Mutating a minibinder against a bacterial PTS sugar transporter subunit IIA

The target, PTS sugar transporter subunit IIA: MTTDELVENMNADLFVGDFKAASKSDALDSLTEAVVTGSDVNDRELVLGMLTNREQLGSTALEQGVAFPHGRSLAVKQLTILFARSKDGVDFESEDGKPTHLFFLILAPPQDTGNYYLQALGKIAELVRKDNVRQALMEVEDFDSMITLLKEAS

The starting binder, 67 residues long: SPMTPKEKRDAIIKARIEDLEEQLLMQKIFLMYAQDMGSEAYEGKIPGLKRAIPETKRAIAELRKLL

The site combined a helical surface of the target (Leu118, Leu121, Gly122, Ala125) with neighbouring strands bearing Leu62, Val66 and His70. Charged target residues bordered it, including Arg54, Arg72, Arg129, Glu63 and Glu95. The binder's first helix laid Leu25, Met26, Ile29, Phe30 and Tyr33 across this surface, flanked by Glu22 and Asp36, while its second helix met the target loop around Glu95.

Nothing here was measured at the bench: all structures and outcomes were computed. Each design was built on the best one so far, called the parent, and compared with it.

Design 1. Binder glutamate 22 was mutated to glutamine. The glutamate, on the first helix, had formed a salt bridge with target Arg54 and hydrogen bonds to His70 and Tyr117, while resting against Leu118. In summary, the mutation was a large predicted setback, and the parent was kept. No reliable binding position emerged. Glutamine has nearly the shape of glutamate but no charge, which suggests that the negative charge mattered here.

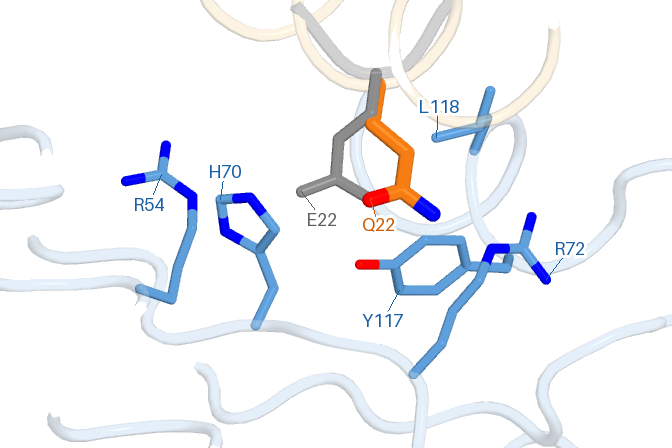
Glutamate 22 to glutamine, overlaid on the parent's pose, with the old side chain gray, the new one orange and target Arg54, His70, Arg72, Tyr117 and Leu118 blue. Only one of the repeated predictions is pictured each time, with dashes for its possible hydrogen bonds; the description keeps to bonds found in a majority of the models.

Design 2. The binder's first helix took glutamate 18 to threonine, glutamates 21 and 22 to aspartate, and methionine 32 to leucine. Glu18 and Glu21 had only grazed the target, Glu22 had held its polar network, and Met32 had lain against target Ala125 and Arg129. Checked in silico, the set looked like a major downgrade and was dropped. The binder could not be placed with confidence. Aspartate may have been too short to reach the partners of Glu22, although the other mutations could have contributed.

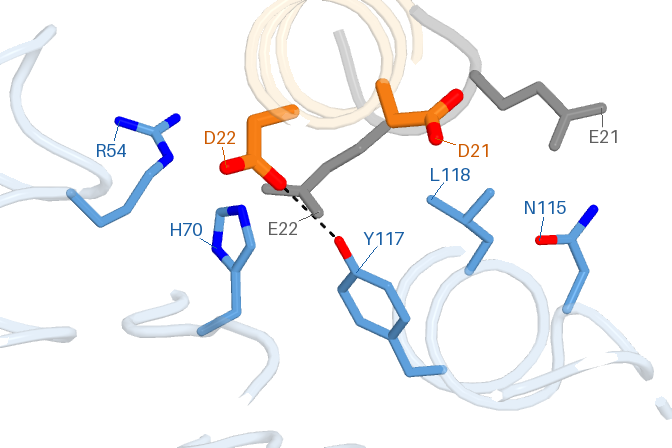
Glutamates 21 and 22 to aspartate, with target Arg54, His70, Asn115, Tyr117 and Leu118.

Design 3. Binder methionine 32, which had touched target Ala125 and Arg129, was mutated to alanine. The variant's predicted affinity improved over the parent's, and it became the new parent. Ala32 kept contact with target Arg129 alone. A long, flexible side chain may have crowded that arginine, or cost more to immobilize than its packing repaid.

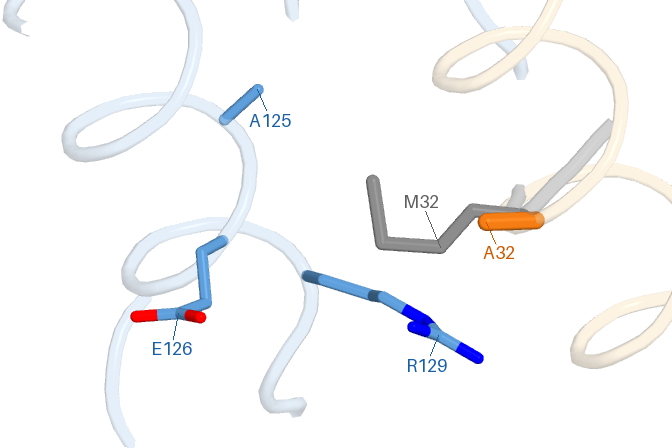
Methionine 32 to alanine, with target Ala125, Glu126 and Arg129.

Design 4. The binder received glutamate 22 to isoleucine, methionine 26 to leucine, tyrosine 33 to tryptophan and serine 39 to asparagine. Glu22 and Met26 had both met target His70, Tyr33 had sat among target Leu62, Ala125 and Arg129, and Ser39, in the connecting loop, had made only glancing contact. Together these changes sharply decreased predicted affinity, and the parent stayed. The model gave no dependable complex. Losing the hydrogen bonds of Glu22 is a plausible cause, though it was not isolated.

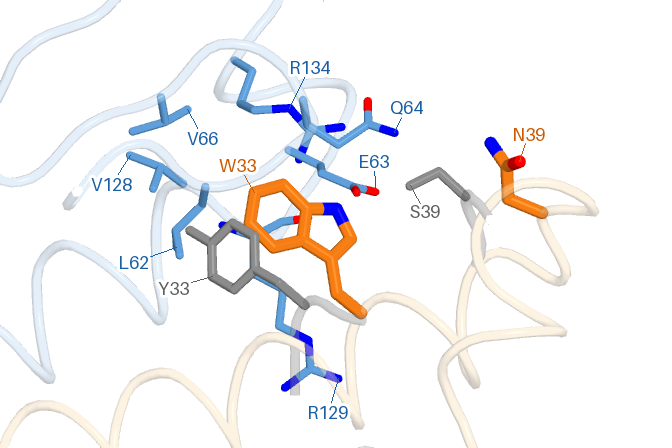
Tyrosine 33 to tryptophan and serine 39 to asparagine, with target residues including Leu62, Glu63, Val66 and Arg129.

Design 5. Two changes were made to the binder: tyrosine 33 to isoleucine and alanine 34 to threonine. The tyrosine had packed against target Leu62 and hydrogen-bonded to the backbone of Ala125 and Arg129, while the alanine had brushed target Glu63. The predicted outcome for binding was a steep decline, so neither was kept. The binder's placement was uncertain. Both new residues branch near the backbone, which helices tend to disfavor, and isoleucine may not have filled the space left by the ring.

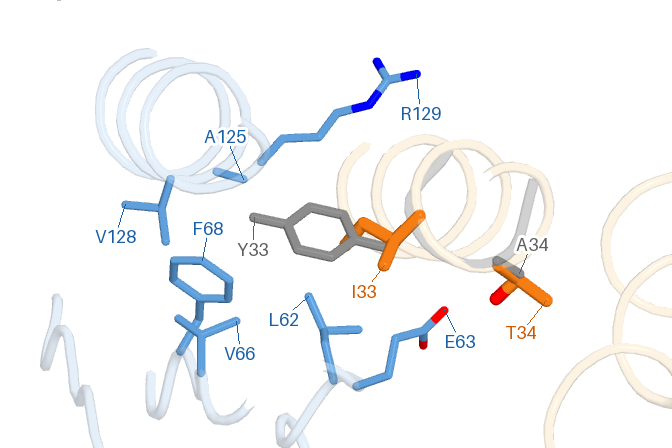
Tyrosine 33 to isoleucine and alanine 34 to threonine, overlaid on the parent's pose, with target residues including Leu62, Glu63, Phe68 and Arg129.

Design 6. Binder lysine 14 was mutated to glutamate and phenylalanine 30 to lysine. Lys14 had made no lasting contact, whereas Phe30 had rested on target Thr60 and Leu62. The pair amounted to a predicted improvement and was carried forward. Glu14 stayed off the interface and Lys30 still touched target Leu62. Binder Tyr33 gained contact with target Phe68, and binder Ala34 gained a backbone hydrogen bond to target Glu63. Lysine may have suited this spot by packing with its carbon chain while leaving its charge in water, but neither mutation was tested alone.

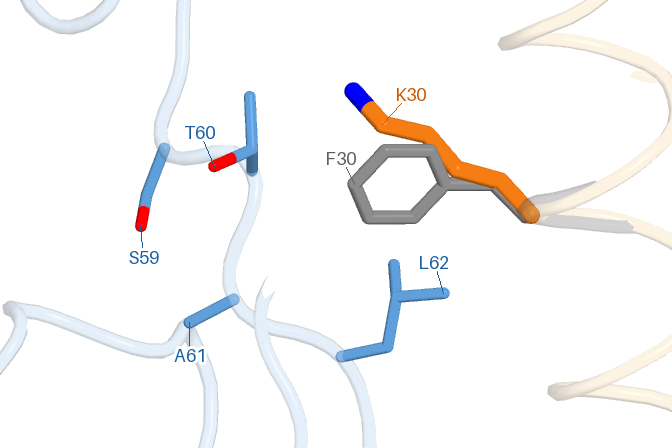
Phenylalanine 30 to lysine, with target Ser59, Thr60, Ala61 and Leu62.

Design 7. Binder tyrosine 33 and lysine 45 were each mutated to tryptophan. Tyr33 had occupied a pocket of target Leu62, Val66, Phe68, Ala125 and Arg129, and Lys45, on the second helix, had formed a salt bridge with target Glu95. Checked in silico, the pair looked like a wash, and the parent remained. Trp33 filled much the same pocket, reaching target Val128 and hydrogen-bonding to the backbone of Ala125. Trp45 lay against target Glu95 without the salt bridge. The pocket apparently had room for a larger ring.

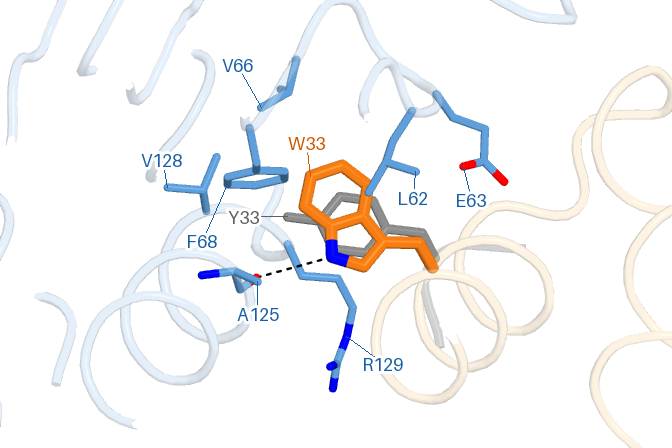
Tyrosine 33 to tryptophan, with target residues including Leu62, Val66, Phe68, Ala125 and Val128.

Design 8. Binder glutamate 21 was mutated to leucine and aspartate 36 to alanine. Glu21 had skimmed target Leu118, and Asp36, near the end of the first helix, had formed a salt bridge with target Arg129. Computed affinity fell far below the parent's, and the design was set aside. Leu21 remained marginal, and Ala36 scarcely reached the arginine. Other contacts shifted, including loss of the backbone hydrogen bond from binder Ala34. The missing salt bridge is the likeliest explanation, although position 21 cannot be excluded.

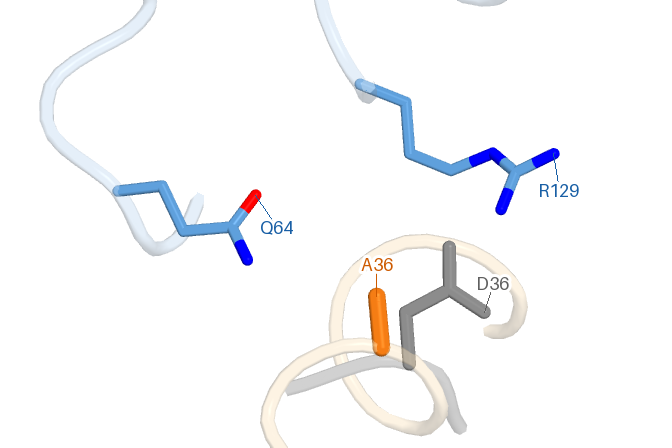
Aspartate 36 to alanine, with target Gln64 and Arg129.

Design 9. Binder glutamate 18, which had lightly touched target Arg72 and Pro110, was mutated to glutamine. The change did not appreciably alter predicted affinity and was not adopted. Gln18 packed against target Arg72 and hydrogen-bonded to the backbone of Pro110. At the edge of an interface, such a bond may merely replace one with water.

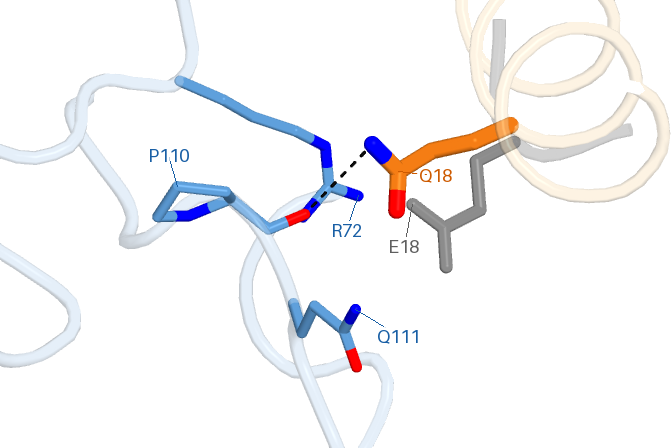
Glutamate 18 to glutamine, with target Arg72, Pro110 and Gln111.

Design 10. One change was made to the binder: tyrosine 33 to phenylalanine, removing the hydroxyl that had bonded to the target backbone at Ala125 and Arg129. The predicted outcome was essentially no change, and the parent was retained. Phe33 sat among target Leu62, Val66, Phe68, Val128 and Arg129. Binder Lys45 gained a salt bridge with target Glu63, while binder Ala34, Ala41 and Tyr42 lost contacts. The ring seemed to matter more than its hydroxyl.

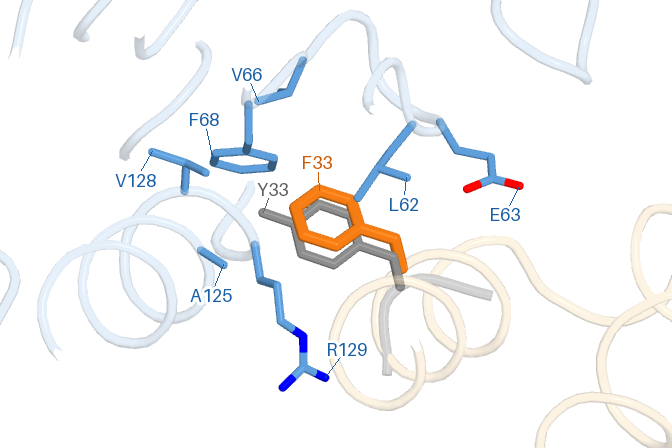
Tyrosine 33 to phenylalanine, with target residues including Leu62, Val66, Phe68, Val128 and Arg129.

Design 11. The binder took glutamate 18 to methionine, tyrosine 33 to phenylalanine, and prolines 47 and 54 to alanine. Glu18 had grazed target Arg72 and Pro110, Tyr33 had filled its pocket, and neither proline, both on the second helix, had held a target contact. In sum, this was a predicted improvement, and it became the parent. Met18 leaned on target Arg72 and Phe33 kept the pocket. Binder Glu22 and Lys45 gained salt bridges with target Arg72 and Glu63, respectively, and binder Met26 reached target Thr60. Since Phe33 alone had been neutral, the gain probably involved Met18, a helix steadied by removing its prolines, or both.

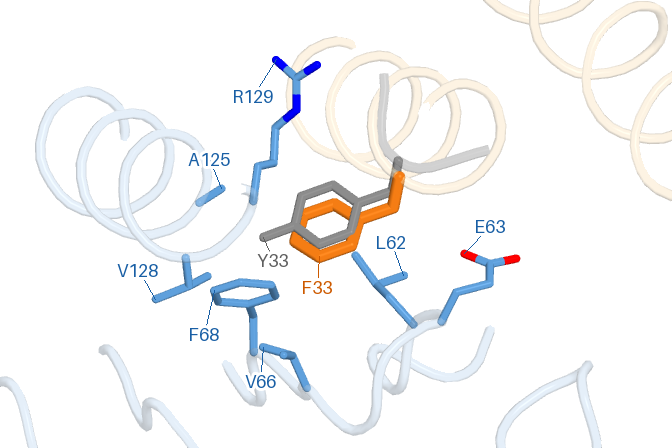
Tyrosine 33 to phenylalanine, shown among target Leu62, Glu63, Val66, Phe68, Ala125, Val128 and Arg129.

Design 12. Binder alanine 32 was mutated to asparagine and lysine 45 to tyrosine. Ala32 had touched target Arg129, and Lys45 had formed salt bridges with target Glu63 and Glu95. In silico, the design looked like an even trade, so the parent stood. Asn32 still met the arginine, and Tyr45 rested against target Glu95. The lysine's salt bridges may have been worth little, or were offset by new contacts such as a hydrogen bond from binder Lys30 to the backbone of target Ser59.

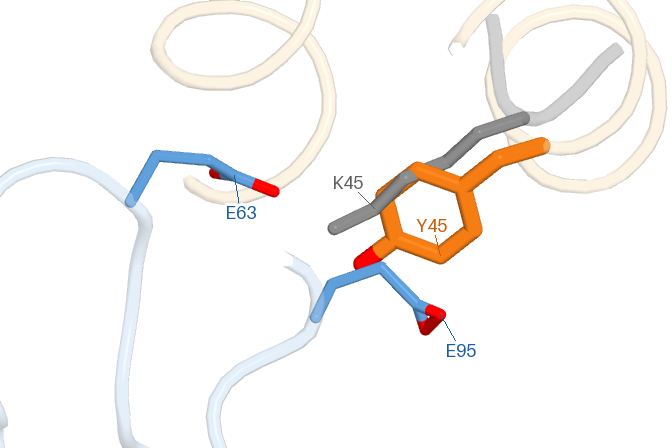
Lysine 45 to tyrosine, with target Glu63 and Glu95.

Design 13. The binder received glutamate 21 to aspartate, leucine 25 to phenylalanine, aspartate 36 to leucine and lysine 45 to arginine. Glu21 had been peripheral, Leu25 had nestled against target Leu118, Leu121 and Gly122, and the other two had formed salt bridges. Predicted affinity declined greatly relative to the parent, which was kept. Phe25 touched the same residues and Arg45 still paired with target Glu63, but Leu36 could only pack against target Arg129. Binder Glu22 and Met26 lost packing with target His70 and Leu121, respectively. The missing charge at 36, or a bulky ring at 25 nudging the helix, may have been responsible.

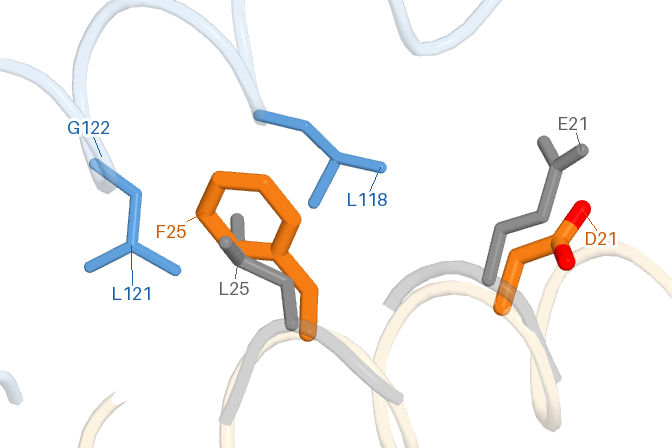
Leucine 25 to phenylalanine and glutamate 21 to aspartate, with target Leu118, Leu121 and Gly122.

Design 14. Binder alanine 32 was mutated to phenylalanine and alanine 34 to valine. The former had contacted target Arg129, and the latter had just reached target Glu63. These changes markedly decreased modelled affinity and were discarded. Both new residues kept the same neighbours, though binder Met37 lost contact with target Glu63. The contacts do little to explain so large a drop, but added bulk may have strained the fit.

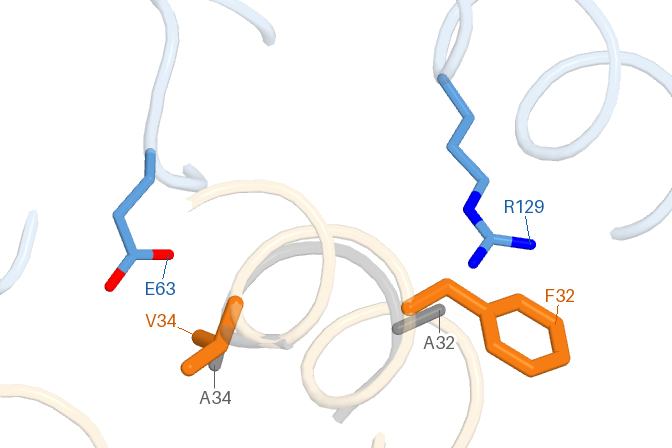
Alanine 32 to phenylalanine and alanine 34 to valine, with target Glu63 and Arg129.

Design 15. Four changes were made to the binder: leucine 25 to phenylalanine, phenylalanine 33 to leucine, alanine 34 to leucine and aspartate 36 to tyrosine. The old residues had met, in order, the target's Leu118 patch, its Leu62 pocket, the edge of Glu63 and the charge of Arg129. The predicted outcome was a severe decline, and the parent stayed. No trustworthy pose was found. Removing both the pocket ring and the salt bridge probably hurt, but the effects could not be separated.

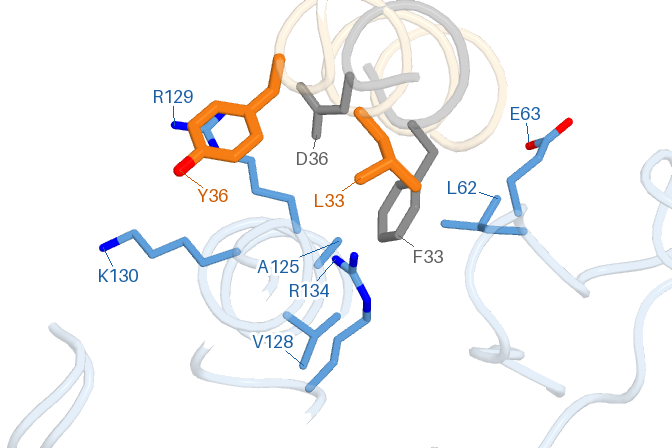
Phenylalanine 33 to leucine and aspartate 36 to tyrosine, with target residues including Leu62, Val128 and Arg129.

Design 16. Binder glutamate 22 was mutated to threonine and isoleucine 29 to tyrosine. Glu22 had bonded to target His70, Tyr117 and Arg72, and Ile29 had covered target Leu121 and Ala125. Overall, the pair was a predicted setback and was not kept. Thr22 only packed against target Tyr117 and Leu118. Tyr29 left target Leu121 and hydrogen-bonded to target Glu126 and the backbone of Gly122, while binder Phe33 lost touch with target Phe68. The new bonds apparently did not repay what was lost.

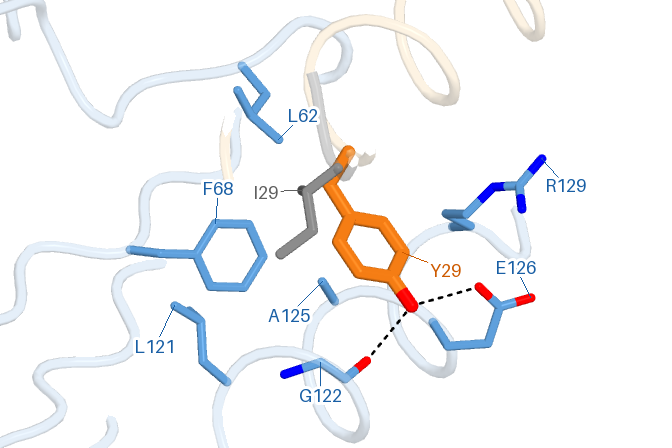
Isoleucine 29 to tyrosine, with target residues including Leu121, Gly122, Ala125 and Glu126.

Design 17. The binder took glycine 44 to alanine and three reversions: alanine 32 to methionine, phenylalanine 33 to tyrosine and alanine 47 to proline. Ala32 had touched target Arg129 and Phe33 had filled the pocket, while the other two lay off the interface. Checked in silico, this looked like a downgrade, and the parent remained. Met32 met the arginine and Tyr33 regained its bonds to the target backbone, but binder Lys30 lost target Leu62. The result fits the earlier preference for alanine at 32, and the proline may also have unsettled the second helix.

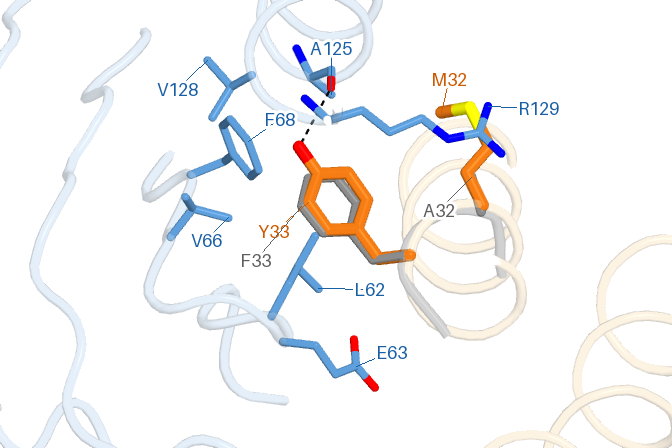
Phenylalanine 33 to tyrosine and alanine 32 to methionine, with target residues including Leu62, Phe68, Ala125 and Arg129.

Design 18. Binder alanine 15 was mutated to leucine and alanine 61 to glutamate, one on each helix. Neither had made a lasting target contact. The variant's computed affinity was on par with the parent's, and it was not adopted. Leu15 brushed target Gln111 and Glu61 stayed clear, so both were probably too remote to matter.

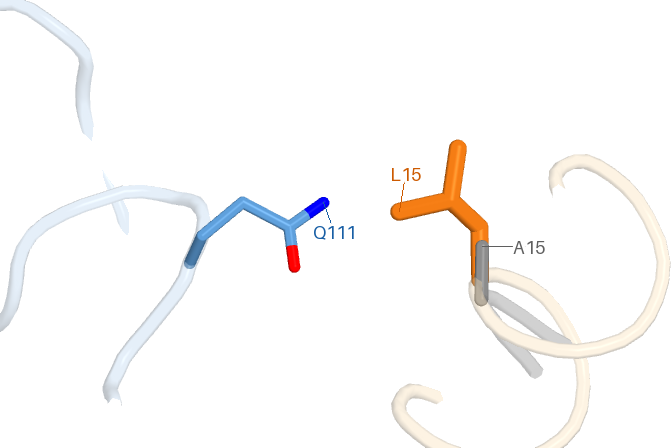
Alanine 15 to leucine, with target Gln111.

The best overall was design 11, predicted to bind far better than the start. It carried lysine 14 to glutamate, glutamate 18 to methionine, phenylalanine 30 to lysine, methionine 32 to alanine, tyrosine 33 to phenylalanine, and prolines 47 and 54 to alanine. Its interface was modelled with confidence.

The final sequence: SPMTPKEKRDAIIEARIMDLEEQLLMQKIKLAFAQDMGSEAYEGKIAGLKRAIAETKRAIAELRKLL

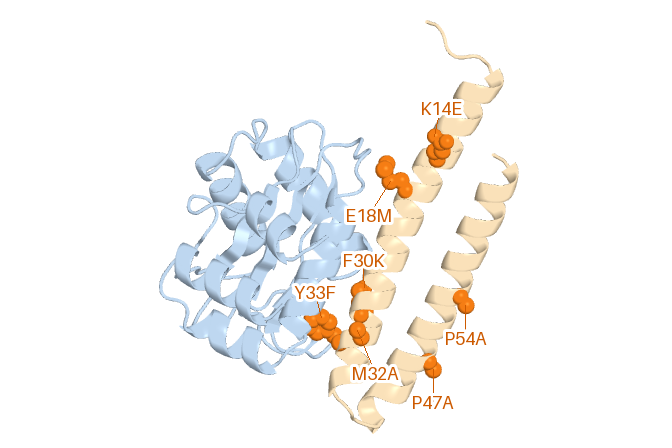
The whole final complex, with the target pale blue, the binder pale orange and the side chains that differ from the start as orange spheres.

For this target, the predictions favored a helix with a hydrophobic middle and an acidic anchor on either side. Binder Glu22, facing target His70, Tyr117 and a nearby arginine, had the clearest support. Binder Asp36, facing target Arg129, also appeared important, though it was never changed alone. Between them, the favored designs kept aliphatic Leu25 and Ile29 on the target helix, Met26 by target His70, and an aromatic ring at 33 in the pocket of target Leu62, Val66 and Phe68.

The predictions also favored alanine at binder position 32 and, as parts of combined changes, lysine at 30, methionine at 18 and alanines in place of the second helix's prolines. Position 45 appeared tolerant. They argued against removing either acidic anchor and, on evidence from combined mutations only, against a non-aromatic residue at 33, anything larger than alanine at 34, and bulky rings at 25, 29 or 32.